Engineer: The surface to cover on hydroxyphenylacetyl-CoA thioesterase PaaI, from Actinomycetes, is a patch where helix meets strand: small alanines, a few larger greasy side chains, and several arginines. The binder is an 81-residue minibinder.
Target sequence: MSEPPALEIARRCVATMWAADRASVAMGMRLVAVGVGRAEVAMVVTETMVNGWGRCHGGYLASLADTAFAAACNTYDEVTVAAGFDISFVVACVVGDELTARATERVRRGRTGIYDVRITRTDGDGGDEVVAEMRGRSHSLGQPILEGG
Starting binder sequence: NDDWVRITEEDEEEILRKRVKNGWSLLDLLRFVFGGEVEVDEDMSEEEMKELMKKLIEKYPFLKDYVYKRFEKYKEEKKKR

Folding the sequences together gives this model.
Amino acid sequence: MSEPPALEIARRCVATMWAADRASVAMGMRLVAVGVGRAEVAMVVTETMVNGWGRCHGGYLASLADTAFAAACNTYDEVTVAAGFDISFVVACVVGDELTARATERVRRGRTGIYDVRITRTDGDGGDEVVAEMRGRSHSLGQPILEGG
Amino acid sequence: NDDWVRITEEDEEEILRKRVKNGWSLLDLLRFVFGGEVEVDEDMSEEEMKELMKKLIEKYPFLKDYVYKRFEKYKEEKKKR
């Protein structure tokens, strides 16, 4: 085998979840990378996401962070849902901004997980600027994600 | 020391197989594979759509019959307007 079993399970679980995710498609989100307890999701800010001052509504940033969080916490063969999250907005976003959300597990104990998500925007120098930070709390339901389990 | 793995063509194929089984539209499949490169929407010309369909089938040959079936359905539904 060319990769660890845990990573194979994570990739299959996220693929299963992502295949059924209509909300991410509706918002133009793209799954970029996966790891055990980790996921990276990308989105471009569109004209339909901005308010009357041309700034991306916080709800769209929260949706992007939540999507990365959902992928990260579903990298174990256990259906897992959000129990809640808190998000802080650091920099306003505008149409055309290329955003990346990176979710990372901090703690996983029993049925509960804690994940941090950082959203960055690609700047004109090829670097990344932090746009938002979110901490999510997950709750595992005890059902397998993969068939044949 | 980074244990992130970028999504591969094998990952894309697994997702596509599940979406085909669940009846996803041609536009949704094209957006999934090509949405990062080109704008895919209902205003796309038939010629542009056929070009993307050919690329999709070349990359994932198992999609051939499904893609053509969904393309005929898409064309029929647009004519009802």
């Amino acid at each position: 085998m060319s990769e660890p079993p845990a990573l194979e399970i994570a990739r299959r679980c996220v693929a299963t979840m992502w295949a059924a995710d209509r909300a991410s498609v509706a918002m133009g989100m793209r799954l970029v990378a996966v790891g055990v307890g980790r996921a990276e999701v990308a989105m471009v800010v569109t004209e339909t996401m901005v308010n009357g001052w041309g700034r991306c509504h916080g709800g769209y940033l929260a949706s992007l962070a939540d999507t990365a969080f959902a992928a990260a916490c579903n990298t174990y063969d256990e259906v897992t849902v959000a129990a809640g999250f808190d998000i802080s907005f650091v920099v306003a976003c505008v149409v055309g901004d290329e955003l990346t959300a990176r979710a990372t597990e901090r703690v996983r104990r029993g049925r509960t997980g804690i994940y941090d998500v950082r959203i960055t925007r690609t700047d004109g120098d090829g670097g990344d600027e932090v746009v938002a930070e979110m901490r999510g709390r997950s709750h595992s339901l005890g059902q397998p994600i993969l068939e044949g389990g | 020391n980074d244990d992130w793995v970028r999504i591969t063509e094998e990952d894309e194929e697994e997702i596509l197989r599940k979406r085909v089984k669940n009846g996803w539209s041609l536009l949704d499949l094209l957006r999934f594979v090509f949405g990062g490169e080109v704008e895919v929407d209902e205003d796309m010309s038939e010629e542009e759509m056929k070009e993307l369909m050919k690329k999709l089938i070349e990359k994932y040959p198992f999609l051939k019959d499904y893609v053509y079936k969904r393309f005929e359905k898409y064309k029929e539904e647009k004519k009802k307007r």
How does the starting binder sit on that patch?

Analyst: Its first loop runs along the target's strands. Binder Trp4 covers target Ala33, Arg38, Ala39, Glu40 and Arg102, while binder Val5 and Ile7 form backbone hydrogen bonds with target Val34 and Val32. Helix 1 follows, with Asp11 in a salt bridge to target Arg11 and Ile15 against target Ala15, Trp18 and Ala19. Helix 2 adds a salt bridge from Asp28 to target Arg22. Every structure here, and every verdict on binding, is calculated; none comes from a laboratory measurement.

Engineer: The first trial is Leu56→Ala, in helix 3 of the binder. What does Leu56 touch?

Analyst: Nothing on the target. Even so, the change is predicted to weaken binding, so the reference stays as it was. Ala56 touches no target residue either. Elsewhere, binder Trp4 gains target Val34 and binder Glu14 loses target Ala15, which hardly explains the result. One inference is that Leu56 supplies greasy bulk that steadies the binder itself.

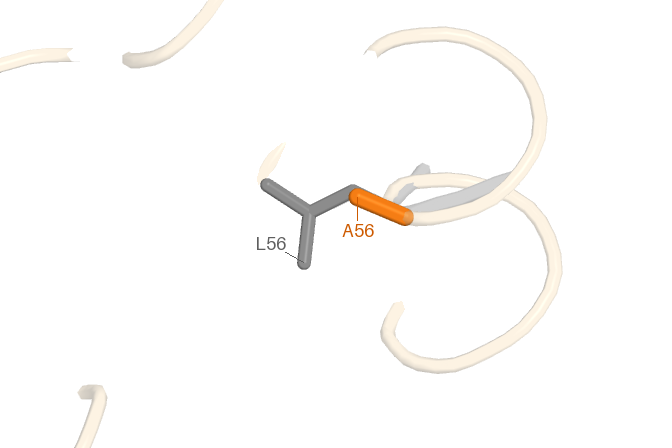
Leu56→Ala on the binder, old side chain gray and new one orange; no target residue (blue elsewhere) is close enough to be drawn. The close-ups each come from a single predicted structure, whose polar contacts are dashed; some don't hold up in repeat predictions, and the text doesn't count them.

Engineer: Next is Ile15→Glu + Arg19→Trp, both in helix 1. Ile15 lies against target Ala15, Trp18 and Ala19. Arg19 touches target Ala19, and its side chain hydrogen-bonds to the backbone of Trp18 and Ala19.

Analyst: The pair is expected to be a far weaker binder, and the reference is kept. The modelled complex is too uncertain for new contacts to be read. A likely reason is the negative charge of Glu15 facing a greasy patch, though the pair can't be separated.

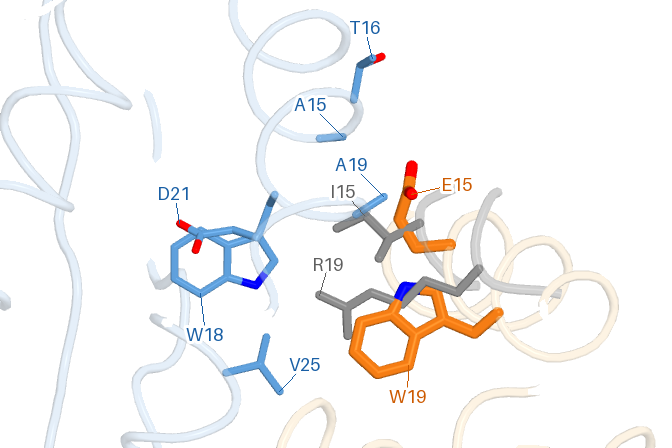
Ile15→Glu and Arg19→Trp, with target Ala15, Thr16, Trp18, Ala19, Asp21 and Val25.

Engineer: Now Arg19→Met + Trp24→Ala. Arg19 has the contacts just described, and Trp24, in the loop after helix 1, covers target Ala20, Arg22 and Val25. What happens when both are replaced?

Analyst: The double change outperforms the reference in silico, and both changes are carried forward. Met19 still rests on target Ala19 without the hydrogen bonds, and Ala24 only grazes target Arg22. Binder Lys18 gains target Ala15, binder Phe32 gains target Trp18, and binder Glu14 loses target Ala15. Perhaps an uncharged, greasy Met19 suits the alanine surface, but the trial doesn't show which change helps.

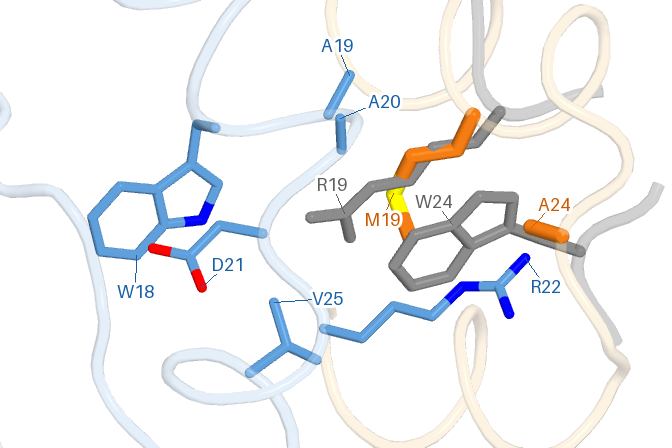
Arg19→Met and Trp24→Ala, with target Trp18, Ala19, Ala20, Asp21, Arg22 and Val25.

Engineer: On that new reference, Asp3→Trp + Arg6→Met in the first loop. Asp3 contacts target Arg38 and forms a salt bridge with it; Arg6 lightly touches target Val32 and Ala33.

Analyst: This one is predicted to bind worse, so neither change is kept. Trp3 still lies against target Arg38 but has no charge to pair with it, and Met6 makes fuller contact with target Val32. The contacts don't settle the cause; a large ring at position 3 may simply fit poorly.

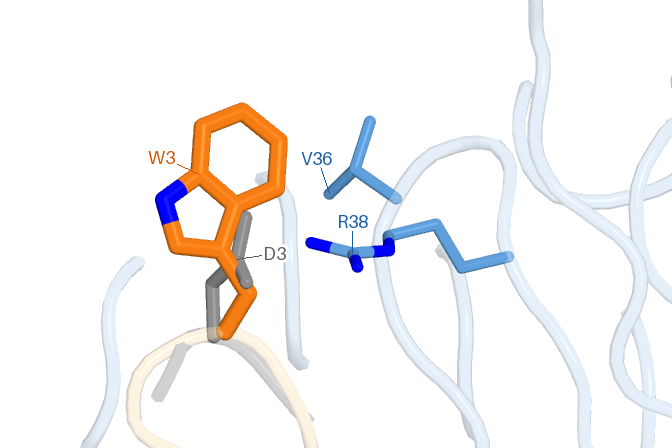
Asp3→Trp, with target Val36 and Arg38.

Engineer: Back to helix 1, with Met19→Asn alone. Met19 sits against target Ala19. Does a shorter, polar side chain serve there?

Analyst: It underperforms in silico by a wide margin, and Met19 stays. No dependable placement emerges for the Asn19 version, so its contacts can't be listed. The likely reason is polarity: Asn gives up the greasy surface that Met offers to the target's alanine.

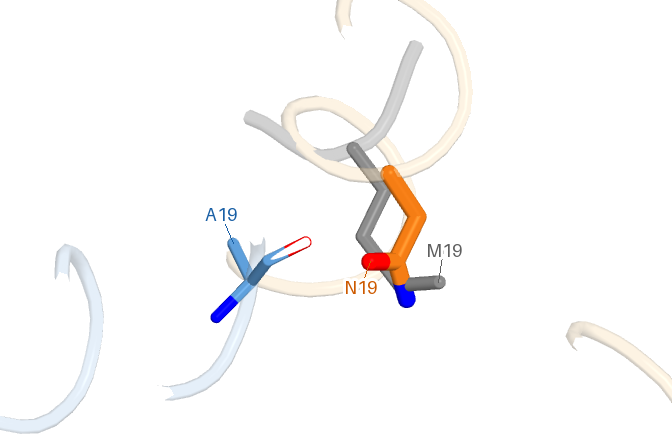
Met19→Asn, with target Ala19.

Engineer: Then Lys18→Tyr + Leu29→Phe. Lys18, in helix 1, runs over target Ala15, Thr16 and Ala19. Leu29, in helix 2, has no lasting contact with the target.

Analyst: The pair is predicted to weaken binding severely, and the reference is unchanged. The model gives no trustworthy arrangement for either new residue. Both changes add aromatic bulk, which may be hard to accommodate, but nothing here says which one does the damage.

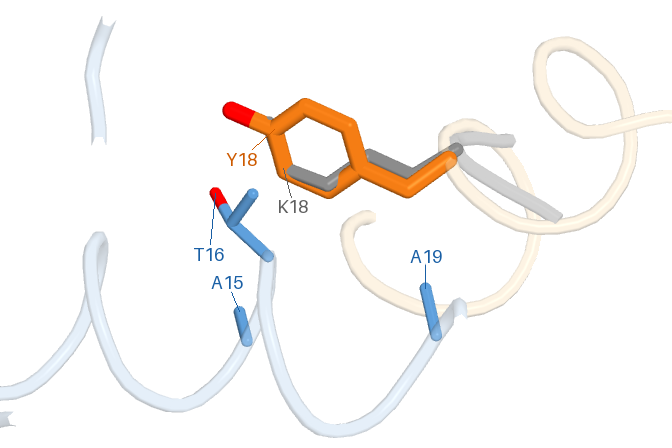
Lys18→Tyr, with target Ala15, Thr16 and Ala19.

Engineer: What about Ala24→Ser + Asp28→Trp? Ala24 only grazes target Arg22, and Asp28 holds that same arginine through a salt bridge.

Analyst: As a pair they are expected to make a weaker binder, so both are dropped. Trp28 spreads over target Arg22, Val25 and Ala26, Ser24 brushes target Ala19, and binder Arg31 loses target Val25. More surface is covered at position 28, yet the charge pairing is gone, which may be the cost. Ser24's share is unknown.

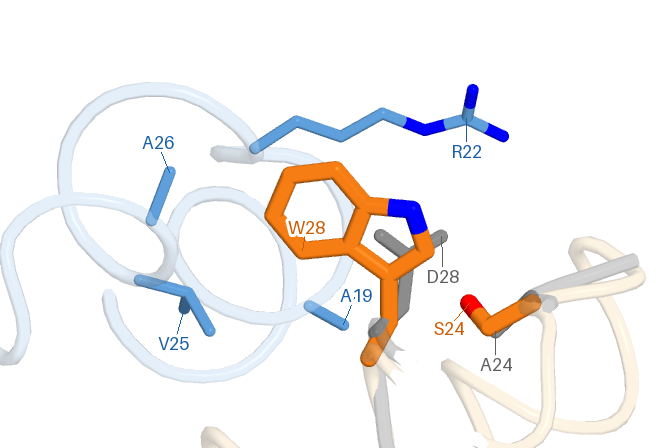
Asp28→Trp and Ala24→Ser, with target Ala19, Arg22, Val25 and Ala26.

Engineer: A single change follows: Asn22→Leu, near the end of helix 1. Asn22 has only slight contact with target Ala19 and Ala20.

Analyst: It is predicted to bind about as well as the reference, which therefore keeps Asn22. Leu22 makes firmer contact with the same two alanines. Presumably the extra greasy contact is roughly balanced by the loss of a polar group.

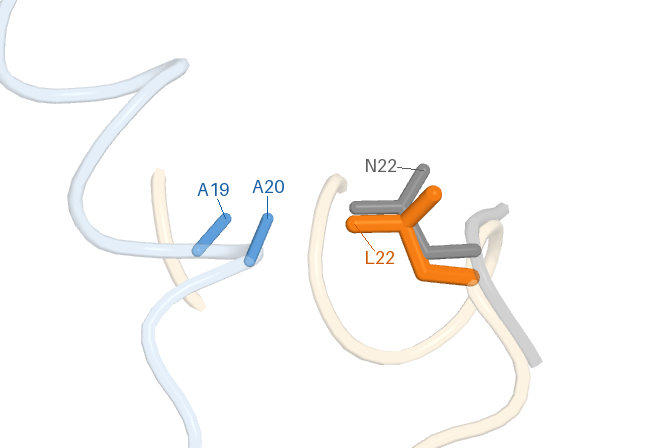
Asn22→Leu, with target Ala19 and Ala20.

Engineer: Now Ile7→Val + Glu39→Phe. Ile7 touches target Leu31 and Val32 and shares a backbone hydrogen bond with Val32. Glu39, in a later loop, hydrogen-bonds to target Thr48.

Analyst: In silico the double change underperforms, and the reference stands. Val7 keeps every listed contact, including the backbone bond. Phe39 swaps the hydrogen bond for contact with target Thr46. Val's smaller greasy surface or Phe's lost polarity could be responsible; the trial can't divide the blame.

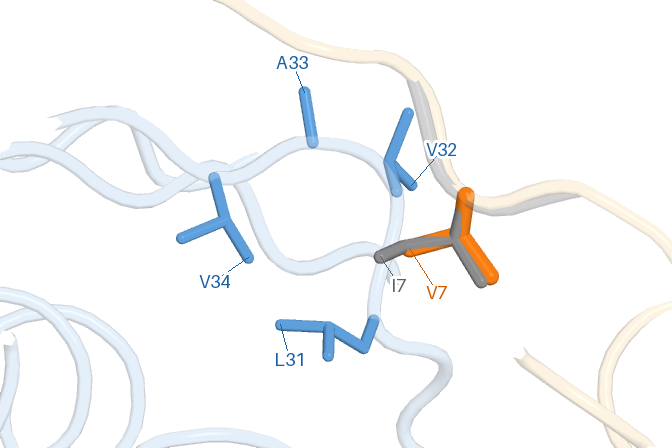
Ile7→Val, with target Leu31, Val32, Ala33 and Val34.

Engineer: Ile15→His comes next, by itself. Ile15 still covers target Ala15, Trp18 and Ala19.

Analyst: His15 is expected to make a far weaker binder, so Ile15 remains. Only the contact with target Ala15 survives; Trp18 and Ala19 are lost. That fits the inference that this spot calls for a greasy side chain, since His is much more polar than Ile.

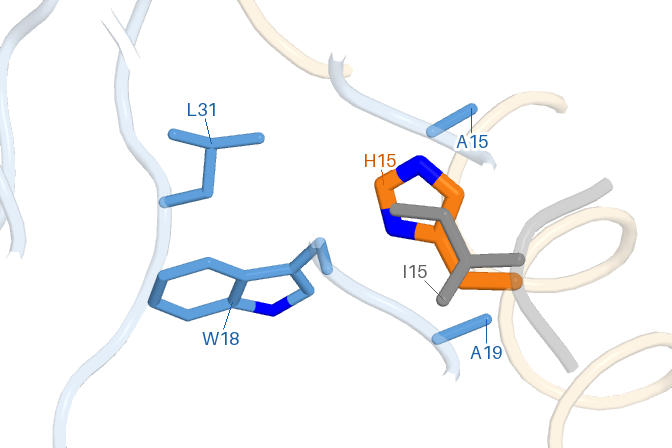
Ile15→His, with target Ala15, Trp18, Ala19 and Leu31.

Engineer: Here is a conservative one: Asp11→Glu. Asp11 forms a salt bridge with target Arg11, and Glu carries the same charge on a longer side chain.

Analyst: The change is predicted to weaken binding greatly, and Asp11 is kept. The complex can no longer be modelled with confidence, so whether the salt bridge survives is unknown. With the charge the same, the added length is the likeliest culprit.

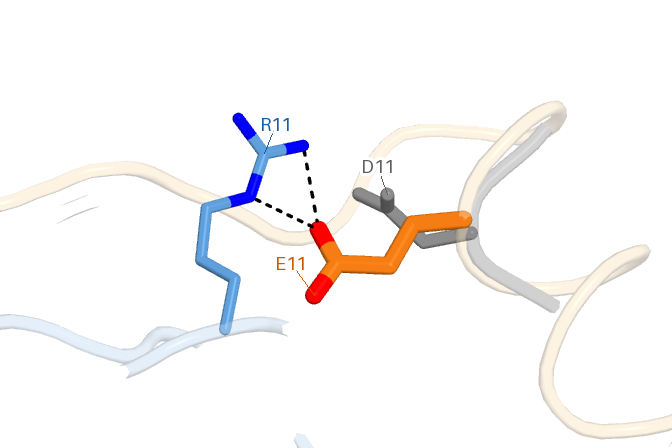
Asp11→Glu, with target Arg11.

Engineer: Gly35→Leu is next, in the loop after helix 2. Gly35 just brushes target Gly28. Does filling that space pay?

Analyst: No; the Leu35 version is predicted to bind worse, and Gly35 stays in the reference. Leu35 gains real contact with target Gly28 and Arg30, while binder Arg31 loses target Val25. The side chain may be too bulky for this spot, forcing its neighbours to shift.

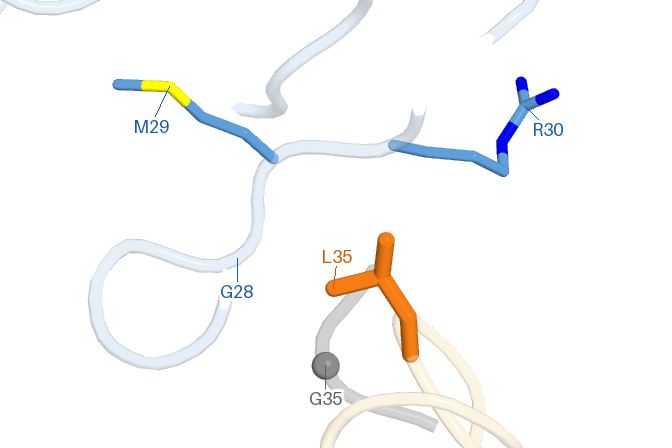
Gly35→Leu, with target Gly28, Met29 and Arg30.

Engineer: Ile7→Glu tests the first loop again. Ile7 lies on target Leu31 and Val32, with its backbone bonded to Val32.

Analyst: Glu7 is expected to be a much weaker binder, and Ile7 is retained. No reliable set of contacts comes out of the model. A negative charge placed against leucine and valine, with no partner recorded, is the probable reason.

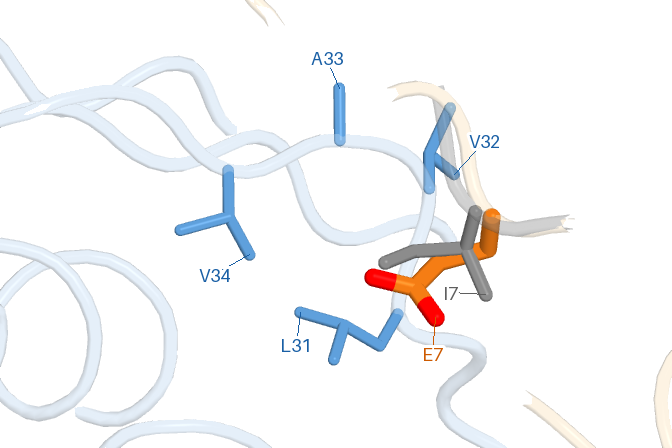
Ile7→Glu, with target Leu31, Val32, Ala33 and Val34.

Engineer: Asp3→Gly removes a side chain altogether. Asp3 contacts target Arg38 and has a salt bridge with it.

Analyst: Despite losing that salt bridge, the change is predicted to strengthen binding, and Gly3 joins the reference. Gly3 makes light contact with target Leu7, Val34, Gly35, Val36 and Arg38, and binder Val5 gains target Arg11. Perhaps having no side chain lets the loop lie closer to the target.

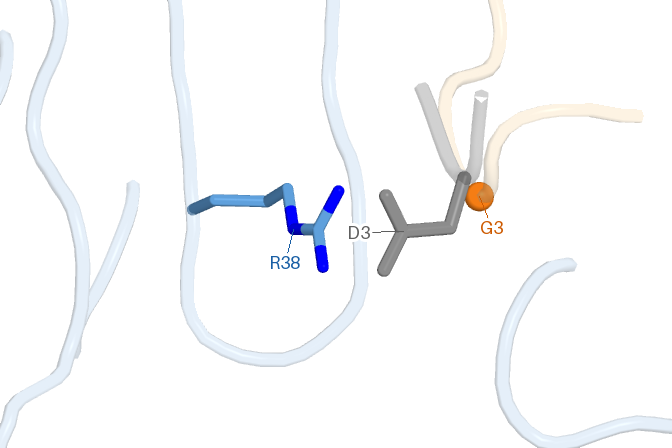
Asp3→Gly, with target Arg38.

Engineer: With Gly3 in place, Trp4→Phe trades one aromatic side chain for a smaller one. Trp4 now covers target Ala33, Val34, Arg38, Ala39 and Arg102.

Analyst: The Phe4 version underperforms the reference in silico, so Trp4 stays. Phe4 keeps most of those contacts and adds target Gly35 and Glu40, but it loses Arg102, and binder Val5 loses target Arg11. The smaller ring probably offers less surface where Trp's breadth is useful.

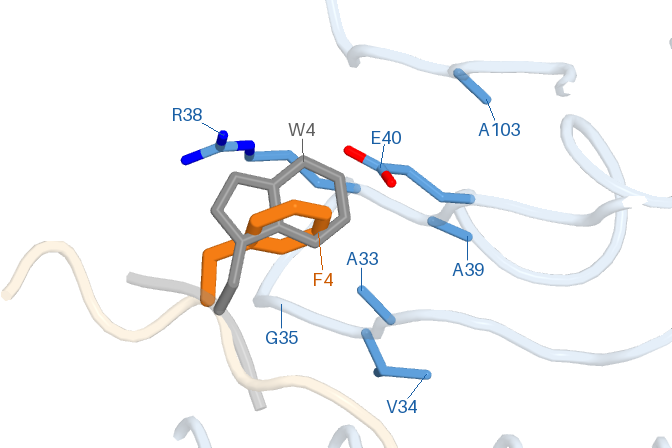
Trp4→Phe, with target Ala33, Val34, Gly35, Arg38, Ala39, Glu40 and Ala103.

Engineer: Position 35 returns with Gly35→Ala. Gly35 still only brushes target Gly28.

Analyst: This change is predicted to bind better than the reference, and Ala35 is carried forward. It makes proper contact with target Gly28, and binder Glu39 now reaches target Thr46. A single methyl group seems to add a little greasy contact without the bulk of Leu.

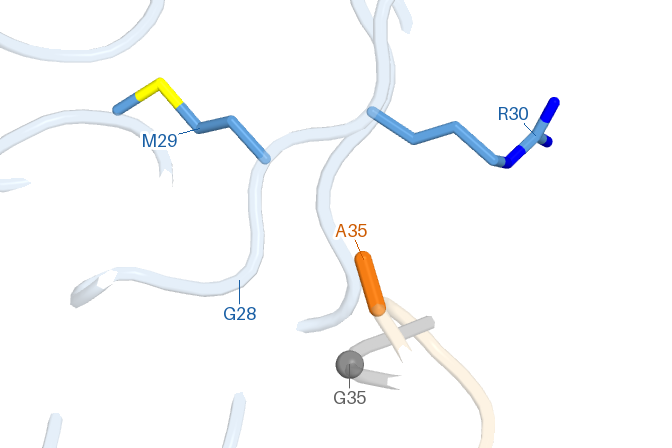
Gly35→Ala, with target Gly28, Met29 and Arg30.

Engineer: Next, Trp4→Lys + Asn22→Leu. Trp4 covers target Ala33, Val34, Arg38, Ala39, Glu40 and Arg102; Asn22's side chain now hydrogen-bonds to the backbone of target Ala19.

Analyst: Together they are expected to make a weaker binder, and neither is kept. Lys4 gains a salt bridge with target Glu40 but loses Ala39 and Arg102. Leu22 rests on target Ala19 and Ala20. Binder Ile15 gains target Trp18, binder Arg6 comes near the like charge of target Arg30, and binder Glu14 loses its salt bridge with target Arg11. Losing Trp4's broad aromatic surface is the likelier cause, since Asn22→Leu alone made little difference on an earlier reference.

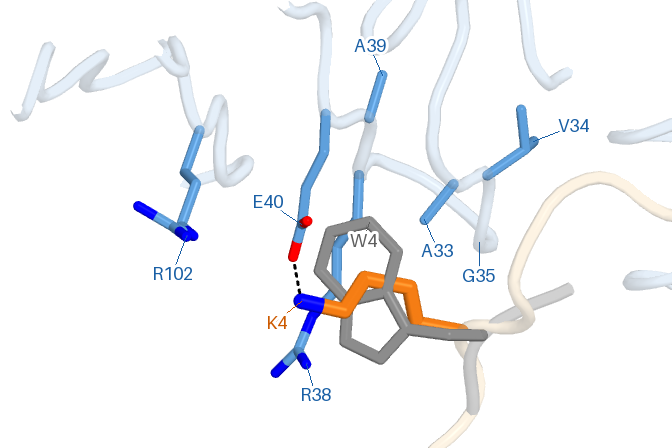
Trp4→Lys, with target Ala33, Val34, Gly35, Arg38, Ala39, Glu40 and Arg102.

Engineer: Glu39→Gln removes a charge and little else. Glu39 touches target Thr46.

Analyst: The two versions are predicted to bind about equally well, so the reference keeps Glu39. Gln39 holds the same contact with Thr46. The negative charge therefore appears to matter little here.

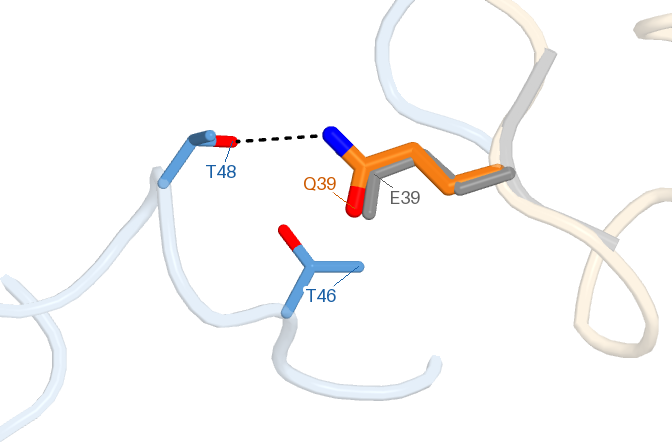
Glu39→Gln, with target Thr46 and Thr48.

Engineer: And Val5→Glu + Lys18→Leu? Val5 touches target Glu3, Leu7 and Arg11 and shares a backbone hydrogen bond with Val34. Lys18 covers target Ala15, Thr16 and Ala19.

Analyst: The pair is predicted to weaken binding, and the reference is unchanged. Glu5 keeps the backbone bond and target Leu7 but loses Glu3 and Arg11. Leu18 loses Thr16, while binder Ile15 gains target Trp18. Repulsion between Glu5 and target Glu3 could contribute, though Leu18 may share the blame.

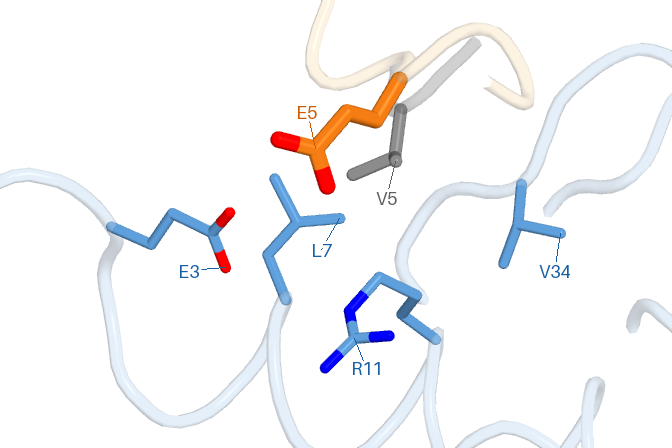
Val5→Glu, with target Glu3, Leu7, Arg11 and Val34.

Engineer: Which design stands at the end?

Analyst: The one carrying Asp3→Gly, Arg19→Met, Trp24→Ala and Gly35→Ala. It is predicted to bind far better than the starting design, with a confidently modelled interface.
Final binder sequence: NDGWVRITEEDEEEILRKMVKNGASLLDLLRFVFAGEVEVDEDMSEEEMKELMKKLIEKYPFLKDYVYKRFEKYKEEKKKR

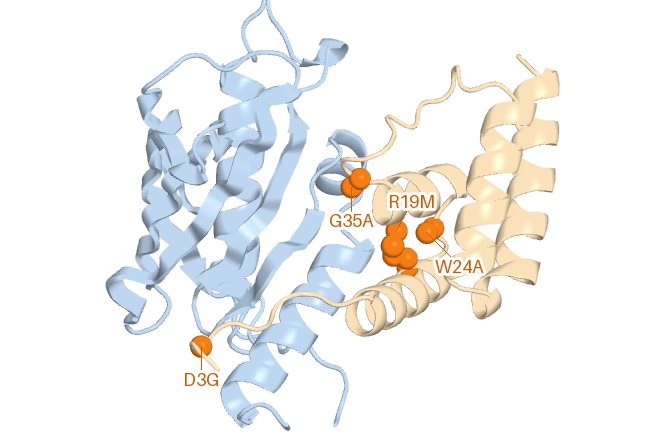
The whole final complex, target pale blue and binder pale orange, with the side chains that differ from the start as orange spheres.

Engineer: So what does this target want from a binder?

Analyst: The predictions favor a first loop that lies flat on the target's strands. Position 4 wants a broad aromatic: Trp is preferred to Phe, and Lys did worse in a paired trial. Position 7 wants a greasy side chain, with Ile the best seen and Glu strongly disfavored. Val5 is worth keeping, though the evidence comes from a pair. At position 3, Gly is favored over Asp, even at the cost of a salt bridge.

Helix 1 should set greasy side chains against the target's alanines and Trp18. Ile15 is favored, with His a poor substitute; Met19 is favored over Asn. Asp11, opposite target Arg11, should keep its exact length as well as its charge. Lys18 is the safest choice so far, though both of its replacements were tried in pairs.

Around the edge, Asp28 pairs with target Arg22, and swapping it for Trp looks unwise, again on paired evidence. Position 35 favors Ala, between bare Gly and bulky Leu. Positions 22 and 39 are more forgiving: Leu22 and Gln39 each score much like the original residue.

What to avoid is charge or strong polarity facing the greasy patches, and bulk where the fit is close. More contact is no guarantee either: Leu35 touches more of the target than Gly35 and is still predicted to bind worse. Nor is a residue free to change because it misses the target, as Leu56 shows.